# Designing a minibinder against SarZ

The target was the HTH-type transcriptional regulator SarZ from Gammaproteobacteria.

Target sequence: MKPSLELNQYFPYQFSILAQQMSEYIAKIYKKQYGLSRFEWRVLACVGQQHCSDTTKTISGKDIMQITQLDKMQVSRAIAKLQQGNYLSQETSTTDRRANTVVLTSQGELLYQEIVPLVLAQEQALLSHLSDIEQQQLIAITRKLSQKLAHEQ

Starting binder: MVKYIDLDVNIEELEKKLKEKGKNVKPKVSKFWYIFYIPNFGGIAVVIIVYKRDGKWKKVKITILDGEEEEVDEVFEELKKFLKEVAKKR

Co-folded model of the target and the binder:
């Protein structure tokens, strides 16, 4: 008998499938009610998080790529679409679009703040099948693994 | 399921009324919204979201997290009546 990789017992594969399923579950909120793609929502959420922080620091396309783990083309298309909808603005470089700074418009902030509580509610629905302790442990374990992987990159 | 109700809401009165119904719920709060997660309202998990619009807490979304269609409709009608009672108080 030749050795095989048992996918049902291989944690990285199982976690990848779960992550995709969770992403699709949350996406129903912003796709159906707001017409946003997953990439558009991720970019909007990234910029909105920065806008709401204690810092007034602007965010670049490169920063968005790093935070969202989207590639250059995905970020560029999402920014363009959100800008067309008047949710973002940017100063465009003629030589390197990743050097652009990106900010929320007033309309973008309103949109972001309308969607945030809905996706938080959807998260609570997802996690409600776990006990409070299980939820805390899941979050803590996920952070541990993420931190380890971030240091090894 | 997500449903909208436009009501002027007094947050302190909402918290008080939830407590009177035995729903001792601590909301998640920002300057733009309140989120009240109620794990058991008529046997069903419910989220009440109140948004700030034009300086007032007035746009309410209700998400019902589980339940059959008829149970959801019944819970929504009860929540709507409850929220309208809160909106009448100043």
């Amino acid at each position: 008998m030749k050795p095989s990789l048992e996918l049902n017992q291989y944690f990285p594969y199982q976690f990848s499938i779960l992550a995709q399923q969770m992403s699709e579950y949350i996406a129903k909120i912003y796709k159906k009610q707001y017409g946003l793609s997953r990439f558009e929502w991720r970019v909007l959420a990234c910029v909105g998080q920065q806008h709401c922080s204690d810092t007034t620091k602007t965010i670049s396309g490169k920063d968005i790529m790093q935070i969202t783990q989207l590639d250059k083309m995905q970020v560029s298309r999402a920014i363009a679409k959100l800008q067309q909808g008047n949710y973002l603005s940017q100063e465009t470089s003629t030589t390197d679009r990743r050097a652009n700074t990106v900010v929320l418009t007033s309309q973008g902030e309103l949109l972001y703040q309308e969607i945030v509580p809905l996706v938080l509610a959807q998260e609570q629905a997802l996690l409600s099948h776990l006990s409070d302790i299980e939820q805390q442990q899941l979050i803590a374990i996920t952070r541990k693994l993420s931190q380890k992987l971030a240091h090894e990159q | 399921m997500v449903k909208y109700i436009d009501l002027d809401v007094n947050i302190e009165e909402l918290e008080k009324k939830l407590k009177e119904k035995g729903k001792n719920v601590k909301p998640k709060v920002s300057k733009f919204w309140y989120i009240f997660y109620i794990p058991n309202f008529g046997g069903i998990a419910v989220v009440i979201i109140v948004y700030k619009r034009d300086g007032k807490w007035k746009k309410v979304k209700i998400t019902i997290l589980d339940g059959e269609e008829e149970e959801v409709d019944e819970v929504f009608e009860e929540l709507k009546k409850f929220l309208k009672e809160v909106a009448k108080k100043r």

Every structure and outcome described here came from a computational prediction of the complex, not from measurement.

## The central strands and neighboring loops

The first variant was Phe32Tyr/Val47Ala. The binder's Phe32, in a loop, had rested against the target's Gln113, and Val47, on strand 4, against Ala121. Computed binding went up, and both changes were kept. Tyr32 retained Gln113 and added a hydrogen bond to the target's Glu109, while Ala47 only grazed Ala121. The binder's Arg53 lost its salt bridge to Glu114. Either the new hydroxyl or the reduced bulk may have helped.

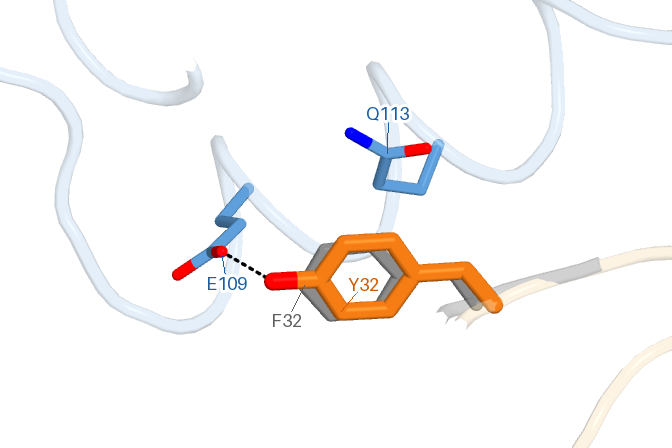
Phe32Tyr, with the old side chain in gray, the new one in orange and the target's Glu109 and Gln113 in blue. Here and below, any dashes link polar atoms that lie close in one sampled model; the text follows the consensus of the predictions, so the two can differ.

In Ile35Glu/Tyr51Ser, the original Ile35 on strand 3 had touched the target's Pro117 and Leu120. Tyr51 on strand 4 had lain against Glu114 and Pro117, hydrogen-bonding to the Glu114 backbone. The calculation disfavored the pair. Glu35 touched Pro117 and Ala121 and bonded to the latter's backbone, but Ser51 had no lasting partner. New hydrogen bonds apparently could not make up for the lost nonpolar surface.

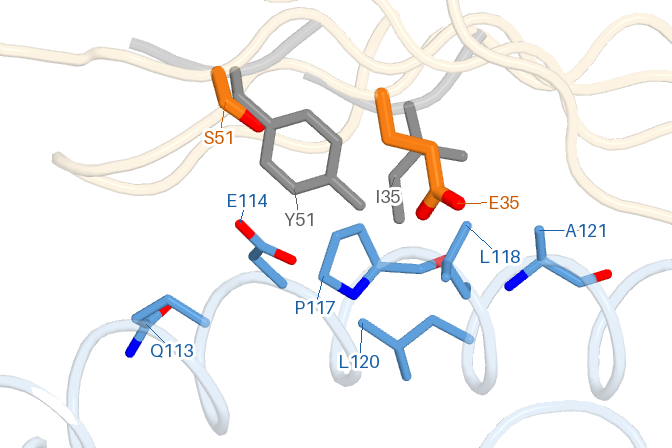
Ile35Glu/Tyr51Ser beside the target's Glu114, Pro117, Leu120 and Ala121.

Ala47Ile/Ile49Val altered strand 4, where Ala47 had skimmed the target's Ala121 and Ile49 had covered Pro117 and Leu118. This variant was expected to be a much weaker binder. Ile47 met Ala121 and Val49 kept both partners, but the binder's Val2 lost Leu118 and its Lys61 lost a salt bridge to Glu114. Extra bulk at 47 may have shifted the sheet, though the two changes were not separated.

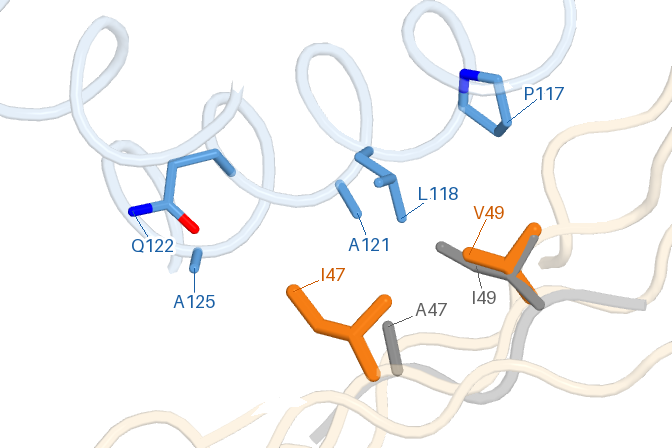
Ala47Ile/Ile49Val facing the target's Pro117, Leu118 and Ala121.

Leu65Phe replaced a loop residue that had touched the target's Ala125. The calculation favored it, and it joined the best design so far. Phe65 reached Ala121 and Gln122 as well as Ala125. Alanines leave a helix surface fairly open, and the broad ring probably covered it more fully.

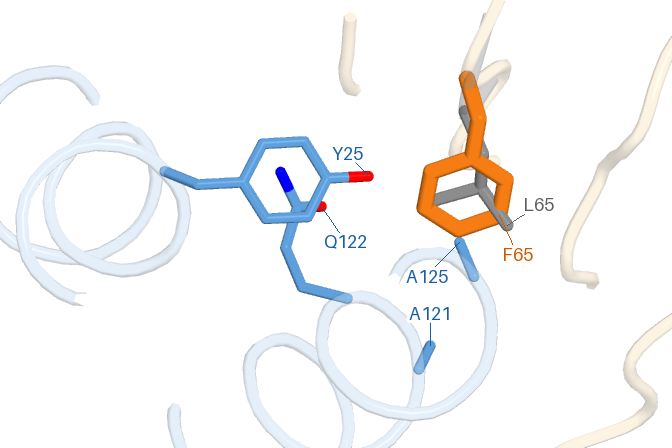
Leu65Phe with the target's Ala121, Gln122 and Ala125.

Ile49Gly removed the side chain that had sat on the target's Pro117 and Leu118. Computed binding fell sharply, and the binder could no longer be placed reliably. Glycine probably left a gap in the hydrophobic center, and its flexibility may also have loosened the strand.

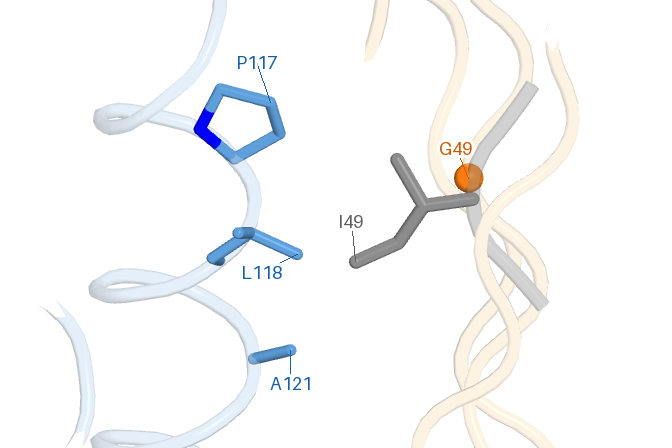
Ile49Gly opposite the target's Pro117 and Leu118.

Next came Val2Met/Ile35Leu/Tyr37Phe. Val2 on strand 1 had contacted the target's Gln33 and Leu118; on strand 3, Ile35 had contacted Pro117 and Leu120, and Tyr37 had spanned Gln124, Ala125 and Ser128. The variant was expected to be a stronger binder, so all three changes were carried forward. Met2 and Phe37 kept the same partners, while Leu35 traded Pro117 for Ala121. A closer nonpolar fit was plausible, but no single change could be credited.

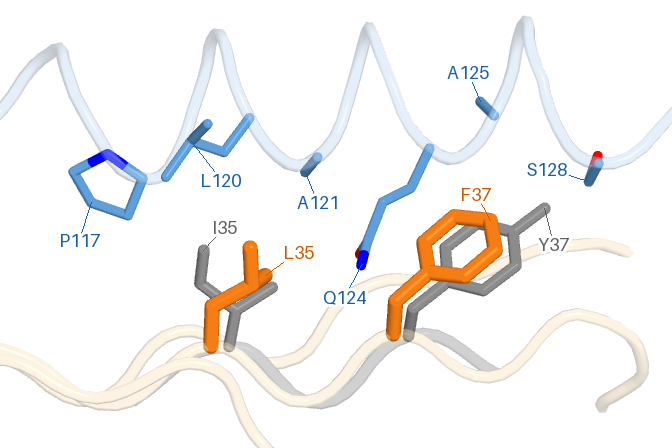
Ile35Leu/Tyr37Phe along the target's Leu120, Ala121, Gln124, Ala125 and Ser128.

## The edges of the interface

Tyr32Asp/Phe65Glu put acids in two loops. Tyr32 had bonded to the target's Glu109 and touched Gln113, and Phe65 had covered Ala121, Gln122 and Ala125. Computed binding went down. Asp32 kept Gln113 but brought its negative charge near Glu109, while Glu65 exchanged the ring's contacts for a hydrogen bond to the target's His129. Repulsion and lost packing could both have contributed.

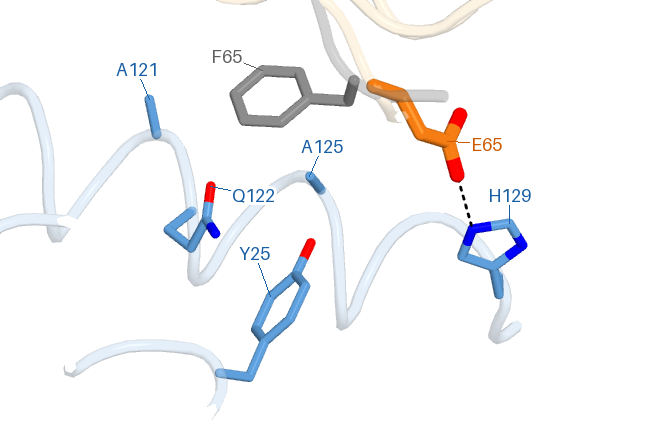
Phe65Glu near the target's Ala121, Gln122, Ala125 and His129.

Before Tyr4Phe/Phe37Leu/Arg53Phe, Tyr4 on strand 1 had hydrogen-bonded to the target's Glu114, Phe37 had spanned Gln124, Ala125 and Ser128, and Arg53 on strand 4 had brushed Glu114. A weaker binder was predicted. Phe4 only skimmed the target's Gln33, Leu37 met Ala121 and Gln124, and Phe53 found no stable partner. The binder's Tyr32 and Trp33 gained contacts, but its Leu35 and Phe65 lost some, suggesting poorer coverage toward the target's Ala125.

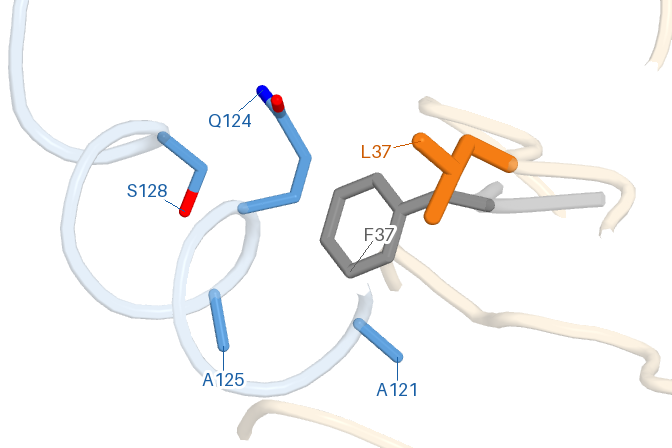
Phe37Leu with the target's Ala121, Gln124, Ala125 and Ser128.

Phe37Glu/Arg53Trp again replaced the ring over the target's Gln124, Ala125 and Ser128 and the arginine near Glu114. It was disfavored by the calculation. Glu37 retained only Gln124, and Trp53 made no persistent contact. The binder's Leu35 slid from Leu120 and Ala121 to Pro117, and its Lys59 lost a salt bridge to Glu114. Together with the preceding variant, this suggested that a ring suited position 37.

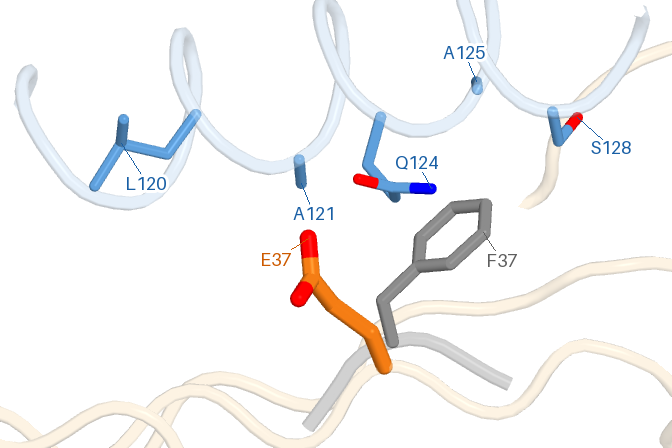
Phe37Glu beside the target's Gln124, Ala125 and Ser128.

Lys28Ala/Ala47Arg changed two lightly engaged residues: Lys28 on strand 2 had grazed the target's Leu120 and Gln124, and Ala47 had grazed Ala121. Computed binding dropped steeply, and no dependable arrangement of the complex emerged. A long, charged arginine probably could not fit opposite Ala121, consistent with the earlier Ile47 variant, although Lys28Ala might have contributed.

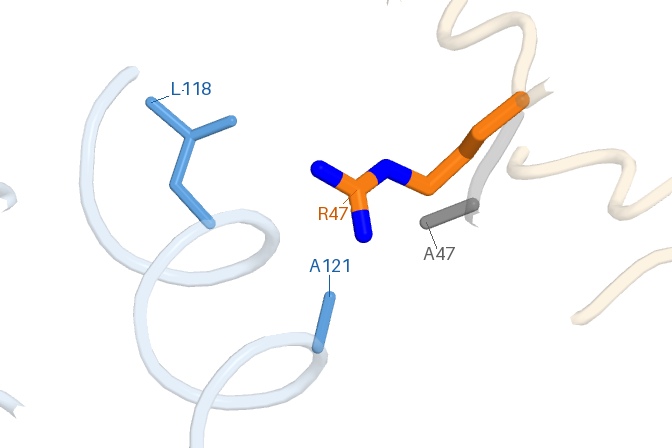
Ala47Arg opposite the target's Leu118 and Ala121.

Ile49Thr/Phe65Asn introduced polar groups where Ile49 had met the target's Pro117 and Leu118, and Phe65 had met Ala121, Gln122 and Ala125. The result was expected to bind more weakly. Thr49 held only Pro117 and Asn65 only Ala125. These smaller side chains likely buried less hydrophobic surface.

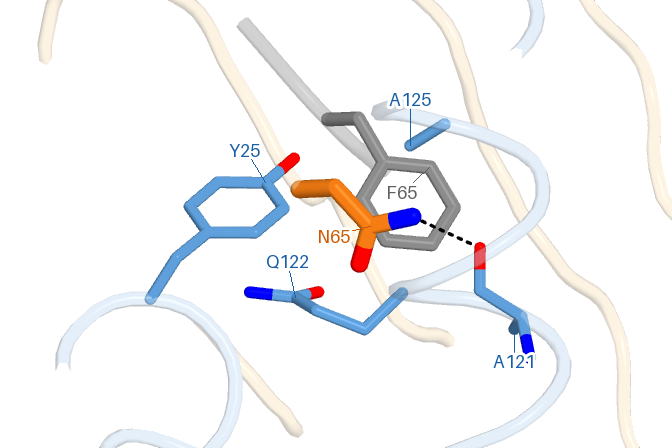
Phe65Asn near the target's Ala121, Gln122 and Ala125.

Lys28Trp replaced the lysine that had lightly touched the target's Leu120 and Gln124. Computed binding was essentially unchanged, and the change was not kept. Trp28 settled against Gln124, but this contact was perhaps too peripheral to matter.

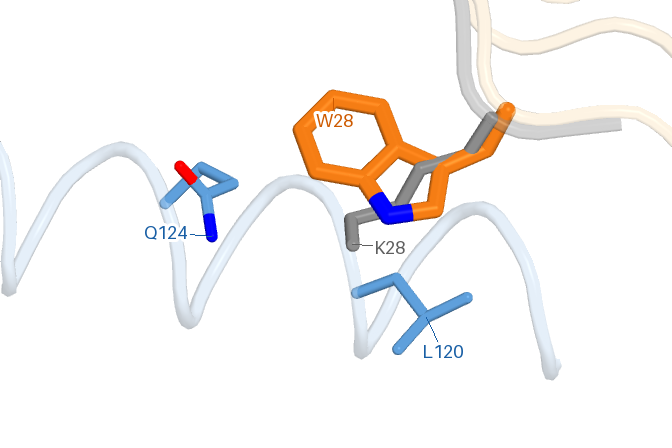
Lys28Trp beside the target's Leu120 and Gln124.

## Around the target's Glu114, Pro117 and Leu118

In Lys28Val/Ile49Ala/Tyr51Asp, Lys28 had brushed the target's Leu120 and Gln124, Ile49 had covered Pro117 and Leu118, and Tyr51 had engaged Glu114 and Pro117. The calculation strongly disfavored this variant and gave no trustworthy placement for it. Alanine probably left too little side chain at 49, as glycine had, while Asp51 would have put an acid near the target's Glu114.

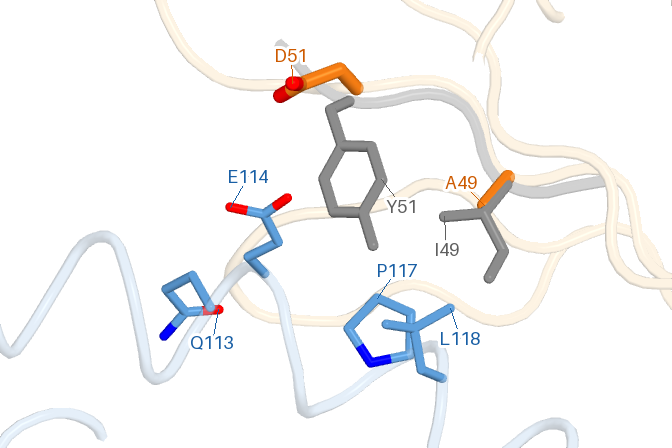
Ile49Ala/Tyr51Asp, laid onto the earlier design's pose, with the target's Glu114, Pro117 and Leu118.

Arg53Leu removed an arginine that had only just reached the target's Glu114. Computed binding stayed about level, and the best design so far stood. Leu53 had no consistent partner. The arginine therefore seemed dispensable, which pointed to the accompanying changes in the Phe53 and Trp53 variants.

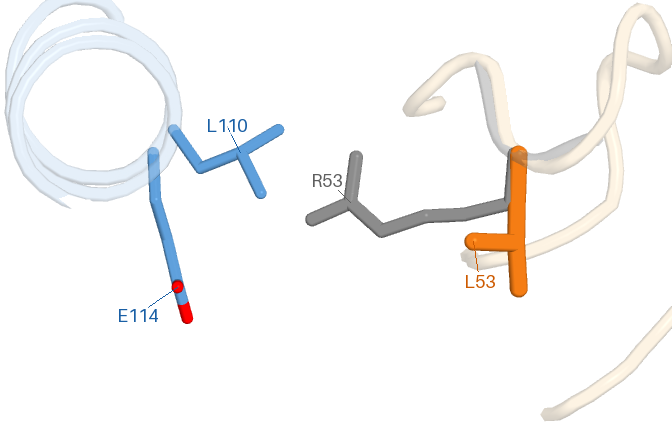
Arg53Leu near the target's Leu110 and Glu114.

Ile49Met offered another hydrophobic side chain in place of the one on the target's Pro117 and Leu118. Computed binding declined. Met49 kept both partners, but the binder's Lys61 lost Leu118. The longer, more flexible methionine may have disturbed its neighbors, so hydrophobicity alone seemed insufficient.

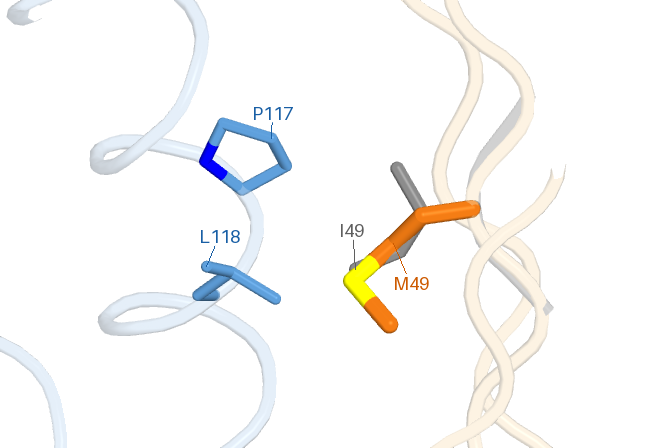
Ile49Met against the target's Pro117 and Leu118.

Leu35Arg/Lys59Asn replaced the leucine on the target's Leu120 and Ala121 and the strand 5 lysine paired with Glu114. This was expected to be a weaker binder. Arg35 touched Pro117, Leu120 and Ala121 and hydrogen-bonded to Gln124, whereas Asn59 lost touch with the target. The missing salt bridge, or the cost of placing a charge on a nonpolar patch, could have outweighed the added contacts.

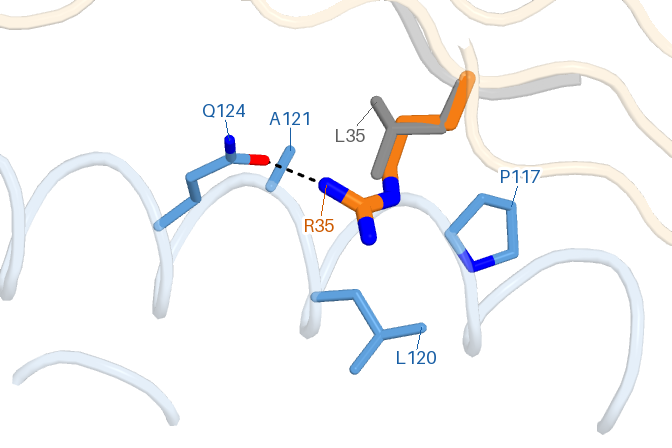
Leu35Arg with the target's Pro117, Leu120, Ala121 and Gln124.

Tyr4Asn/Tyr32Asn exchanged two tyrosines: Tyr4 had hydrogen-bonded to the target's Glu114, and Tyr32 had bonded to Glu109 and leaned on Gln113. The calculation showed no clear preference, and neither change was adopted. Both hydrogen bonds disappeared, leaving only Asn32 against Gln113. Exposed bonds compete with water and may have been worth little, which hinted that Val47Ala had mattered more in the first variant.

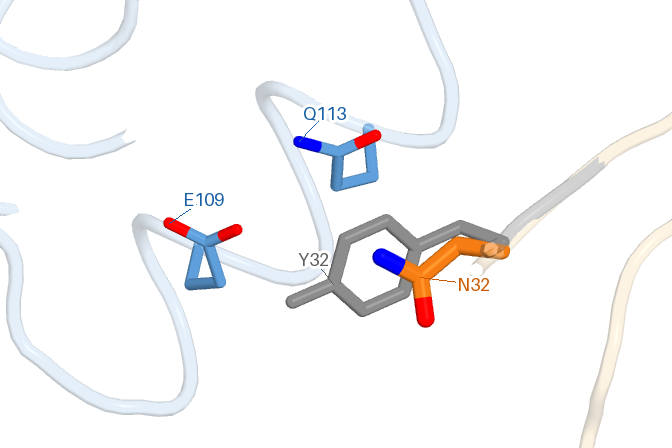
Tyr32Asn beside the target's Glu109 and Gln113.

Ile49Val/Thr63Leu changed the isoleucine on the target's Pro117 and Leu118 and a strand 5 threonine that had only skimmed Leu118. Computed binding rose, and both changes were kept. Val49 preserved both contacts, while Leu63 sat against Leu118. The smaller valine may have made room for the leucine. Its tolerance here also cast suspicion on Ala47Ile in the earlier pairing, although the surrounding sequence differed.

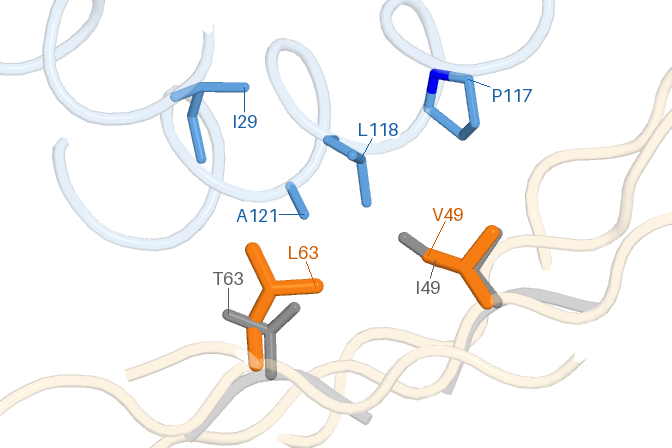
Ile49Val/Thr63Leu with the target's Ile29, Pro117, Leu118 and Ala121.

## The whole interface

That variant was the best overall, with a confidently modelled interface and much stronger predicted binding than the starting design. It carried Val2Met/Phe32Tyr/Ile35Leu/Tyr37Phe/Val47Ala/Ile49Val/Thr63Leu/Leu65Phe.

Final binder: MMKYIDLDVNIEELEKKLKEKGKNVKPKVSKYWYLFFIPNFGGIAVAIVVYKRDGKWKKVKILIFDGEEEEVDEVFEELKKFLKEVAKKR

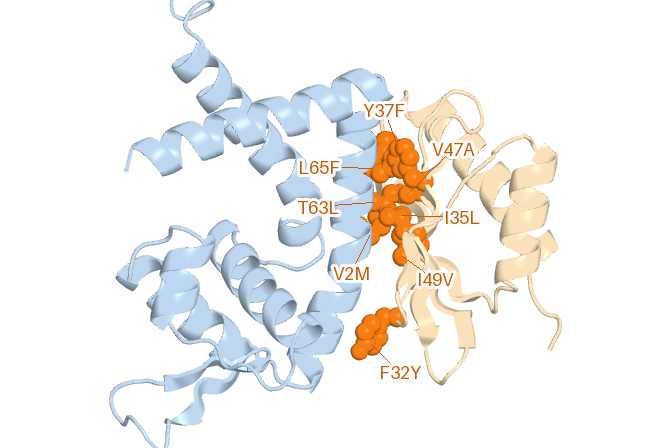
The final complex, with the target in pale blue, the binder in pale orange and side chains that differ from the start as orange spheres.

The predictions favored a close-fitting nonpolar sheet over the target's helical surface from Pro117 to Ala125. At its center, binder position 49 did best with a branched hydrophobic residue, isoleucine or valine, the latter alongside Leu63 on the target's Leu118. Position 47 did best as alanine, leaving room for the target's Ala121. Leucine suited position 35, and phenylalanines suited 37 and 65, on either side of the target's Ala125. The binder's Met2 also reached Leu118, and its Trp33, never varied, covered Val116, Pro117 and Leu120 while bonding to Gln113.

The favored designs kept the binder's Tyr51, Lys59 and Lys61 around the target's Glu114, whereas binder positions 4, 28, 32 and 53 tolerated some substitutions. The predictions argued against bulk at binder position 47; glycine, alanine, threonine or methionine at 49; charged or small polar replacements for the nonpolar contacts; and acids near the target's Glu109 or Glu114. Much of this advice was inferred from changes made in combination.